Designing an antibody against an HTH cro/C1-type protein

The target is an HTH cro/C1-type domain-containing protein from Burkholderiales, possibly a single domain of it. The binder is an antibody Fv.

Target sequence: MKNADDTAEYIKNANKMLDAVIAKLGLKNDAALSRRLEVAPPVISKIRHGRLRVGASILISLHETSNFSIAELKSFF

Starting design: VH: EVQLLESGGGLVRPGGSLRLSCAASEFTDDYLFQVWVRQAPGKGLEWVSAIFVPVNRTYYADSVKSRFTISRDNSKNTLYLQMNSLRAEDTAVYYCARFSYSGGRRSSLWGRGTLVTVSS VL: QSVLTQPPSVSAAPGQKVAVSCSGSSSNIGAYAVSWYQQLPGTAPKLLIYDDDERPSGIPDRFSGSKSGTSATLGITGLQTGDEADYYCGTLDNSLDLQVFGGGTRLTVL

Backbone model:
Amino acid sequence: MKNADDTAEYIKNANKMLDAVIAKLGLKNDAALSRRLEVAPPVISKIRHGRLRVGASILISLHETSNFSIAELKSFF
Amino acid sequence: EVQLLESGGGLVRPGGSLRLSCAASEFTDDYLFQVWVRQAPGKGLEWVSAIFVPVNRTYYADSVKSRFTISRDNSKNTLYLQMNSLRAEDTAVYYCARFSYSGGRRSSLWGRGTLVTVSS
Amino acid sequence: QSVLTQPPSVSAAPGQKVAVSCSGSSSNIGAYAVSWYQQLPGTAPKLLIYDDDERPSGIPDRFSGSKSGTSATLGITGLQTGDEADYYCGTLDNSLDLQVFGGGTRLTVL
């Protein structure tokens, strides 16, 4: 069972992960990241606002595009 | 204002070792990359090594790989570069730098540099 | 030799404008954001432009950046003698998995 603090912490950590990937890859913004991941731009926005959780397919895409391991990406959470 | 101060530079013979330090005046979590950049006399800037702080991942230029080791001591807010098996071509001013990314904005913070001379 | 090519020098008179070019490839400028750094004589570099065309706090708007394809340009207007410095472009290169600098351009204000 989750409480509001756990959900807010999850969203904060997801945003830190996305920012870290953008920073590492030297990308300009979320639109550039969405193009690199080959996902529609609303996917990134939904993750940032807690409307979509980071699933396996997003983690695999981040791993493939950023050269972080799955373990490294999961460590943000 | 946050400032970076390098130390540990000097004159050393080929094959020798030096350890560079880069102390920050204040702690902050905003700097995702902490890096060493060098500049040989009369030459351009060269990335030497970096730590990507969020996952503690290290990076090295091919020219220094296996001879140099980058590390951090979070309790002292200090970045290090251990330089072993030094060569004449390692002679340079070594800068430490920190790069932030937050809210779509980027910034950098650079030290004043410390001179390393590798000569017989 | 850097994978990013800059002219070795440029010059212009005070009050004039100048452009500094940076040529790369699809593995760097074509794929990633470009930064520009100013290095005044005897000092450490300073971030001047990031994300192709954004200025950090404290950088006046007479410094501008742009990118077209695999080339980037730093524009400086209203040149002052204090702008005399070396200017470096930088970006990520996907084949190297780390940032690279251009060879640098020396600006002389005559």

The site takes in the target helix carrying Asp19 to Leu25, the loop from Gly26 to Asn29, nearby Arg36, and a stretch from Asn67 to Phe76. Binder residues are marked heavy or light and numbered sequentially along each chain; all others belong to the target. Each mutant is built on and compared with the template, the best design so far. All structures and outcomes here are computed predictions, not measurements.

1. Four swaps come together: heavy Ser102 to Tyr, light Tyr32 to Lys, light Leu92 to Thr and light Gln99 to Thr. Light Tyr32 and light Leu92 rest against target Leu25; the other two make no lasting contact. Does this set reduce binding? No, predicted binding holds, and the template is unchanged. Light Lys32 hydrogen-bonds to the Leu25 backbone but sits near positively charged Arg36, while light Thr92 only grazes Gly26. Gains and losses may cancel.

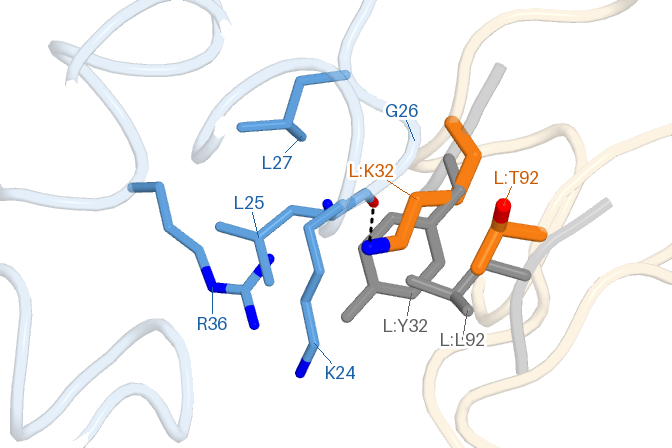
Light Tyr32 to Lys and light Leu92 to Thr near Leu25, Gly26 and Arg36, with old side chains gray, new ones orange and target residues blue. In every panel, a dashed line is a polar contact in that particular model; a bond that most other predictions lack is treated as absent in the text.

2. Heavy Phe52 contacts target Ala20, Lys24 and Phe68, heavy Tyr101 covers Asp19, Ile22 and Ala23, and light Tyr32 and light Leu92 meet Leu25. Does combining heavy Phe52 to Leu, heavy Tyr101 to Phe, light Tyr32 to Lys and light Leu92 to Trp strengthen the binder's hold? No, predicted binding gets much weaker. The mutant cannot be placed reliably on the target, so no contacts show which swap is responsible.

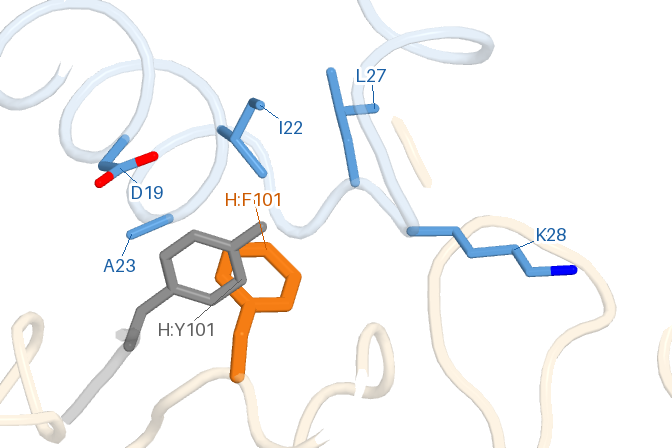
Heavy Tyr101 to Phe, shown with target Asp19, Ile22 and Ala23.

3. This mutant combines heavy Phe52 to Met, heavy Tyr101 to Phe, light Tyr32 to Arg and light Ala33 to Gly. The first three start with the contacts just described, and light Ala33 shares a backbone hydrogen bond with target Gly26. Does the set improve recognition? No, modelled recognition worsens. The binder shifts, heavy Met52 retains only Phe68, and the Gly26 bond disappears. Glycine may loosen its loop, though no single swap can be blamed.

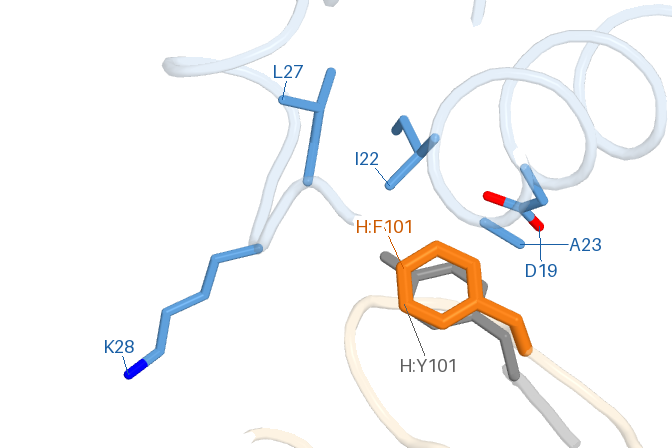
Heavy Tyr101 to Phe beside target Asp19, Ile22 and Ala23.

4. Heavy Arg57 forms a salt bridge with target Glu72 and bonds to the Asn67 backbone, but lies near like-charged Lys24. Would you expect heavy Arg57 to Tyr to push affinity up or down? Down, in the prediction. The tyrosine keeps the Asn67 bond and leans on Lys24, but offers Glu72 only a hydrogen bond, and light Asp97 loses its salt bridge to Lys24. Losing these charge pairs probably outweighs the relief from repulsion.

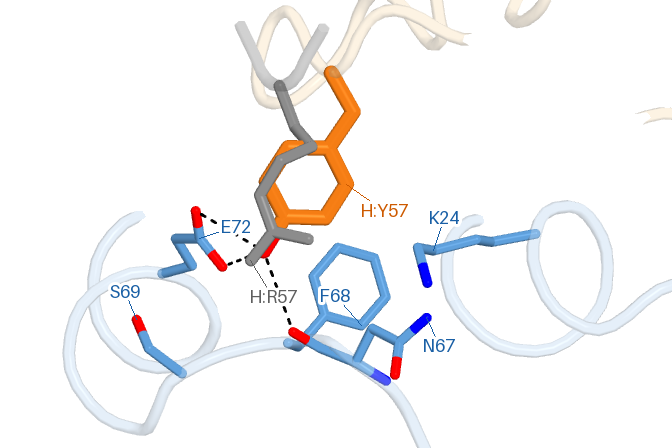
Heavy Arg57 to Tyr among target Lys24, Asn67 and Glu72.

5. Light Asp51 lies against target Lys28. Does light Asp51 to Glu give better affinity than the template has? No, poorer predicted affinity. The longer side chain also reaches Leu27, and light Glu54 pairs with Lys28, but light Ala33 loses its backbone bond to Gly26. The extra length may nudge the two backbones out of alignment.

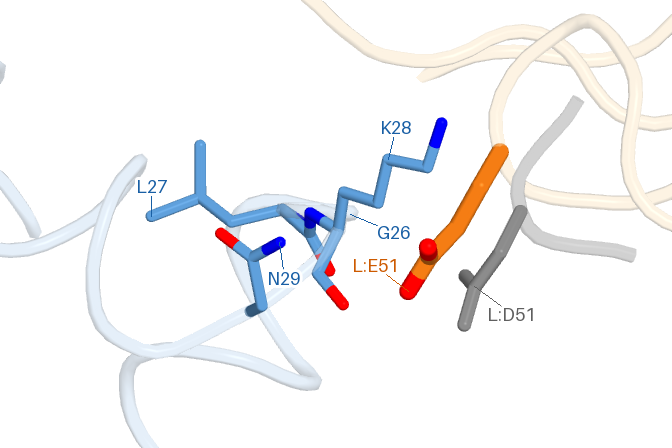
Light Asp51 to Glu beside target Gly26, Leu27 and Lys28.

6. The swaps are heavy Ser108 to Ala, light Ala31 to Asp, light Ala33 to Val and light Leu92 to Arg. Heavy Ser108 has no stable contact, the two light alanines bond through their backbones to target Arg36 and Gly26 respectively, and light Leu92 touches Leu25. Does the set reduce binding? No, it increases predicted binding, and all four swaps enter the template. Light Val33 keeps the Gly26 bond and nestles against Gly26 and Lys28. Light Arg92 still touches Leu25 and bonds to the Lys24 backbone despite their like charges. Either could help, but this mutant cannot separate them.

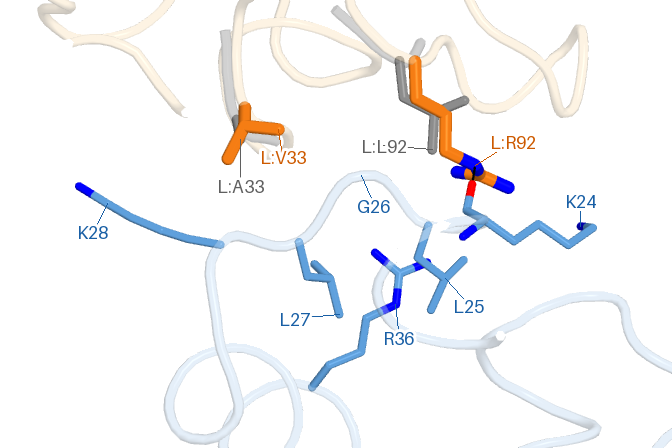
Light Leu92 to Arg and light Ala33 to Val along target Lys24 to Lys28.

7. Heavy Pro54 sits against target Ala20 and Phe76. Does heavy Pro54 to Ile strengthen the binder's hold? No, computed binding gets much weaker. The isoleucine touches Phe76 but loses Ala20. Proline's compact ring restricts the backbone, so it may set a loop shape that another hydrophobic residue does not reproduce.

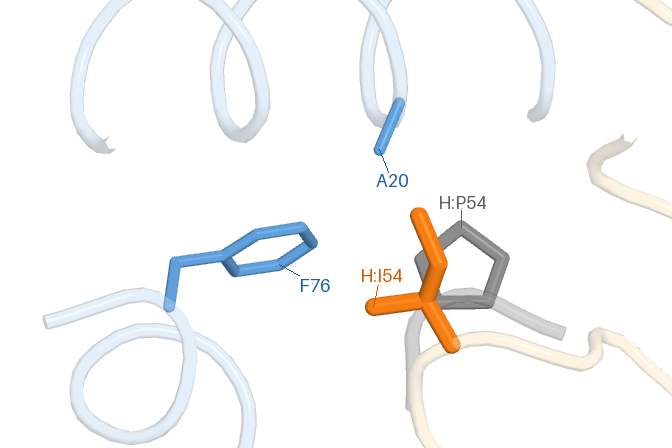
Heavy Pro54 to Ile with target Ala20 and Phe76.

8. Light Asp97 forms a salt bridge with target Lys24 and a hydrogen bond with Asn67. Does light Asp97 to Ser confer improved recognition? No, predicted recognition worsens. The serine makes no lasting contact, probably because it is too short to reach and has no charge to attract the lysine.

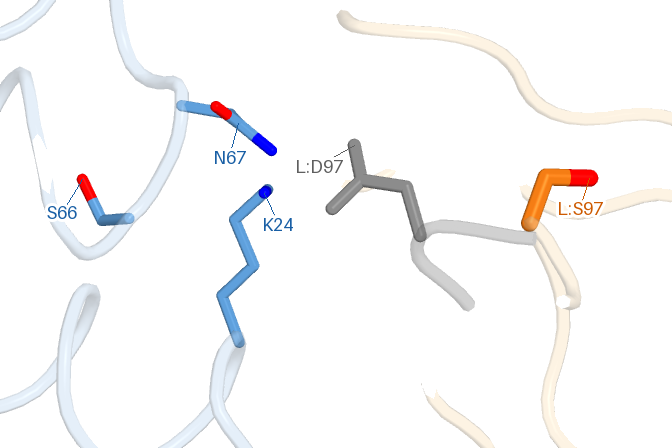
Light Asp97 to Ser near target Lys24 and Asn67.

9. Heavy Phe33 rests against target Lys24. In your view, does heavy Phe33 to Met push affinity up or down? Down, as modelled. The methionine does not settle against the target. A flat, rigid ring may support the lysine's hydrocarbon stem better than a flexible chain can.

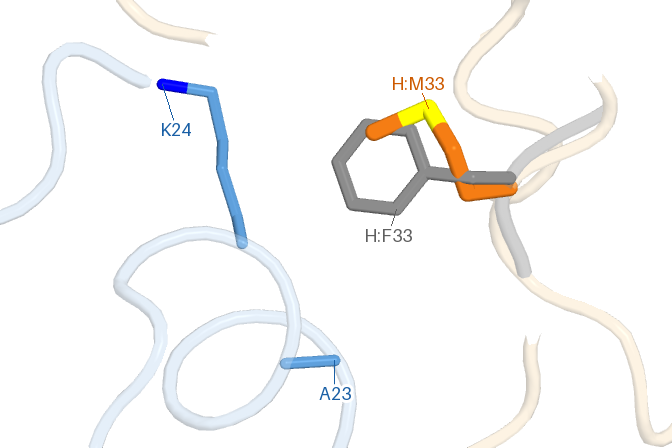
Heavy Phe33 to Met beside target Ala23 and Lys24.

10. Light Tyr32 now lies across target Leu25, Gly26 and Arg36, hydrogen-bonding to the last. Does light Tyr32 to Ser give better affinity than the template has? Yes, better predicted affinity, and the swap is kept. The serine and light Asn94 both bond to the Leu25 backbone, light Arg92 reaches Gly26, and heavy Asp29 pairs with Lys16, although heavy Tyr101 loses Ala23. A small polar side chain seems to let the light chain fit the target's backbone more closely.

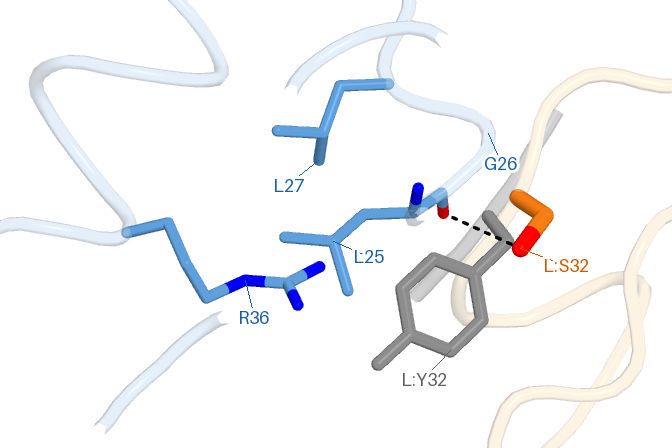
Light Tyr32 to Ser near target Leu25, Gly26 and Arg36.

11. Heavy Val55 fits against target Phe68, Glu72 and Phe76. Does heavy Val55 to Tyr reduce binding? Yes, it reduces predicted binding. The tyrosine keeps those partners and adds a bond to the Glu72 backbone, but heavy Phe52 loses Lys24, heavy Pro54 loses Ala20 and light Arg92 loses Gly26. Its bulk probably props the surfaces apart.

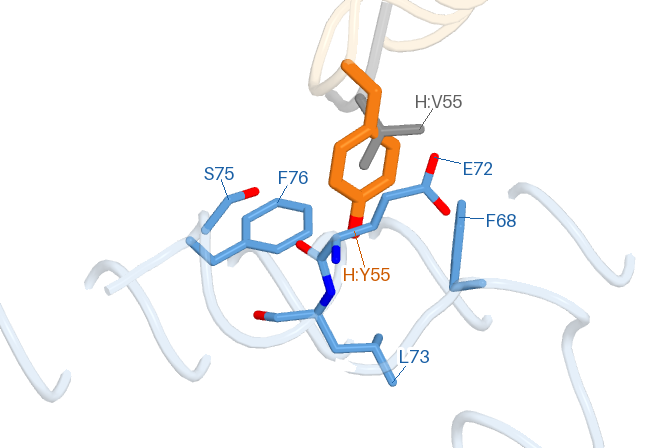
Heavy Val55 to Tyr with target Phe68, Glu72 and Phe76.

12. This mutant carries heavy Tyr59 to Asp, heavy Ser102 to Asn, light Ser32 to Glu and light Arg92 to Asn. The old heavy residues merely brush target Lys24 and Asp19 respectively, while the light ones bond to the backbones of Leu25 and Lys24. Does the set strengthen the binder's hold? No, modelled binding gets weaker. Light Glu32 gains a salt bridge with Arg36, but both backbone bonds go, as does that of light Asn94. Those losses are a plausible cause, though the swaps are not tested separately.

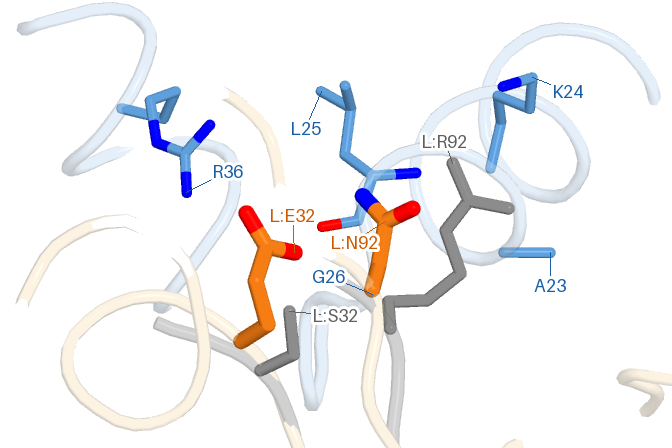
Light Arg92 to Asn and light Ser32 to Glu around target Lys24, Leu25 and Arg36.

13. Heavy Phe52 contacts target Ala20, Lys24 and Phe68. Does heavy Phe52 to Thr confer improved recognition? Yes, predicted recognition improves, and this mutant becomes the template. The threonine itself has no stable contact, and heavy Pro54 leaves Ala20 and Phe76, but heavy Tyr31 now settles onto Ala20, Ala23 and Phe68. The short side chain may make room for that ring. The longer Leu and Met tried earlier might not, although accompanying swaps obscure their effects.

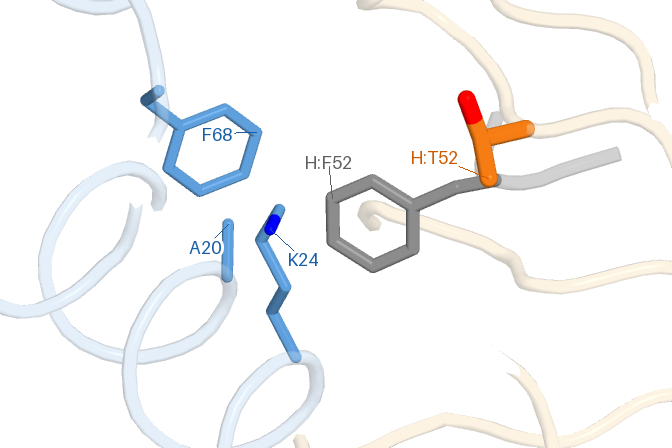
Heavy Phe52 to Thr with target Ala20, Lys24 and Phe68.

14. Light Arg92 runs along target Lys24, Leu25 and Gly26 and bonds to the Lys24 backbone. Which way do you think light Arg92 to Tyr pushes affinity? Far down, in the prediction. The tyrosine hydrogen-bonds to Lys24, but the backbone bond and its position's Gly26 contact are gone, and light Asn94 lets go of Leu25. A rigid ring apparently cannot follow arginine's path.

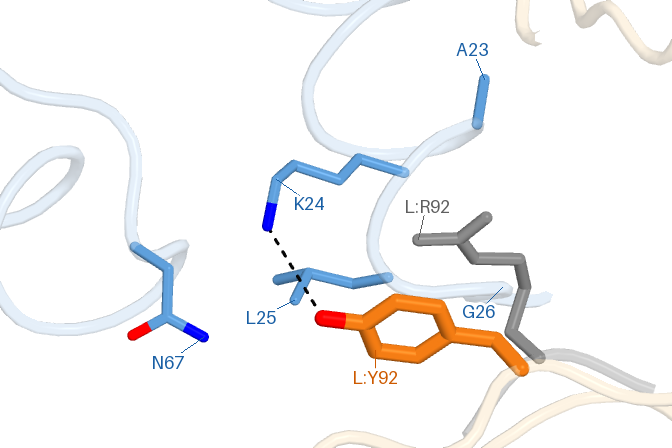
Light Arg92 to Tyr beside target Lys24, Leu25 and Gly26.

15. Starting from those same arginine contacts, does light Arg92 to Phe give better affinity than the template has? No, poorer computed affinity. The ring touches target Lys24 and Leu25 but cannot supply the backbone bond. Light Asn94 again loses Leu25, and heavy Arg106 loses its bond to the Lys28 backbone. Both rings seem to disrupt backbone recognition, though the contacts do not explain why tyrosine costs more.

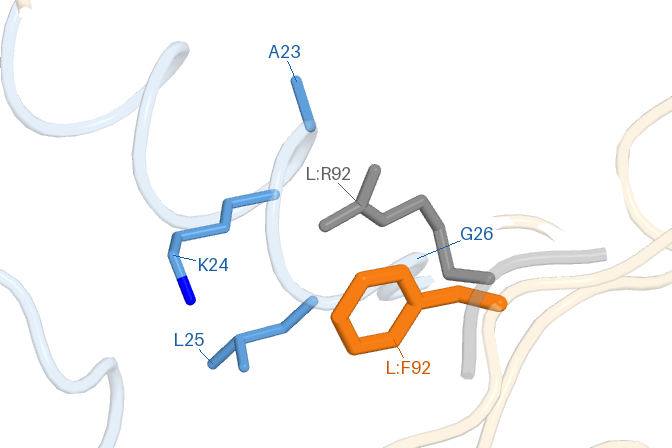
Light Arg92 to Phe beside target Lys24, Leu25 and Gly26.

16. Light Asp31 now holds target Arg36 through a salt bridge and a hydrogen bond from its own backbone. Does light Asp31 to Ala reduce binding? No, predicted binding holds, and the template keeps Asp. The alanine preserves the backbone bond, while the salt bridge and light Asn94's bond to Leu25 disappear. The charge pair may add little, as is common when water competes for it.

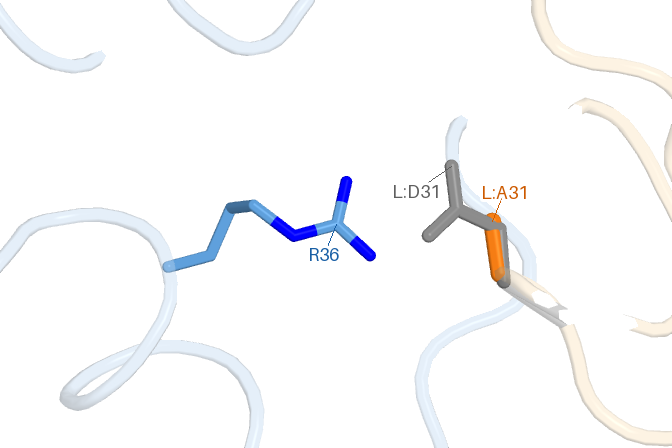
Light Asp31 to Ala next to target Arg36.

17. Heavy Tyr101 covers target Asp19, Ile22 and Ala23. Does heavy Tyr101 to Phe alone strengthen the binder's hold? No, predicted binding stays roughly where it was, and the template keeps Tyr. The phenylalanine touches the same residues, so the hydroxyl appears dispensable. This suggests that other swaps drive the losses in mutants 2 and 3, although the template there differs.

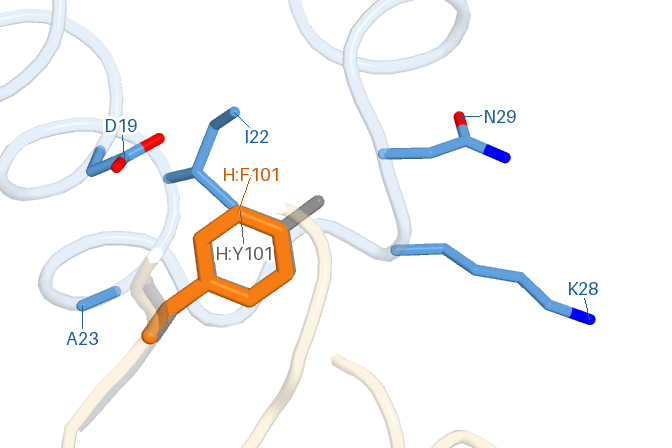
Heavy Tyr101 to Phe against target Asp19, Ile22 and Ala23.

The best design is mutant 13, predicted to bind far better than the start. It carries heavy Phe52 to Thr, heavy Ser108 to Ala, light Ala31 to Asp, light Tyr32 to Ser, light Ala33 to Val and light Leu92 to Arg, and its interface is modelled with confidence.

Final design: VH: EVQLLESGGGLVRPGGSLRLSCAASEFTDDYLFQVWVRQAPGKGLEWVSAITVPVNRTYYADSVKSRFTISRDNSKNTLYLQMNSLRAEDTAVYYCARFSYSGGRRSALWGRGTLVTVSS VL: QSVLTQPPSVSAAPGQKVAVSCSGSSSNIGDSVVSWYQQLPGTAPKLLIYDDDERPSGIPDRFSGSKSGTSATLGITGLQTGDEADYYCGTRDNSLDLQVFGGGTRLTVL

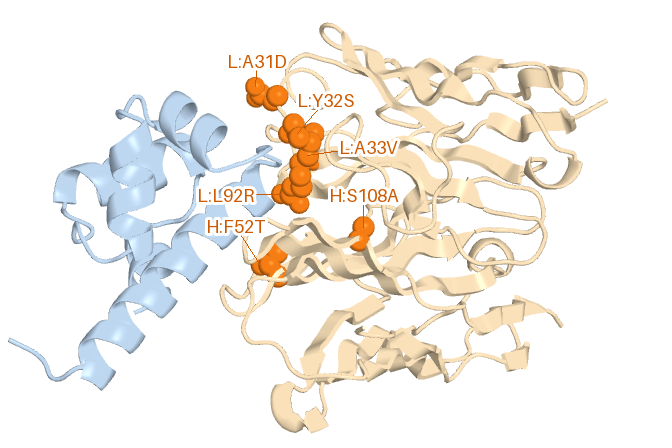
The whole final complex, with the target pale blue, the binder pale orange and side chains that differ from the start as orange spheres.

The predictions favor a binder that hydrogen-bonds to the target's backbone from Lys24 to Lys28. Small, polar light Ser32 and long, flexible light Arg92 suit this job, supported by light Val33, light Asn94 and heavy Arg106. They also favor opposite charges at two places: light Asp97 facing target Lys24, and heavy Arg57 facing Glu72. The charge on light Asp31 appears optional.

On the target's helices, the predictions favor aromatic rings at heavy 31, against Ala20, Ala23 and Phe68, and at heavy 101, where Tyr and Phe serve about equally. Compact side chains do best at heavy 52 and 55, namely Thr and Val. Heavy Pro54 and heavy Phe33 outperform their tested replacements in an earlier template, though neither is a steady contact in the final complex.

The swaps to avoid, on these predictions, are rings at light 92, large rings at light 32 or heavy 52 and 55, Ile at heavy 54, a longer acid at light 51, and neutral replacements such as Tyr at heavy 57 or Ser at light 97. A new local contact is often a poor trade when neighboring residues lose theirs.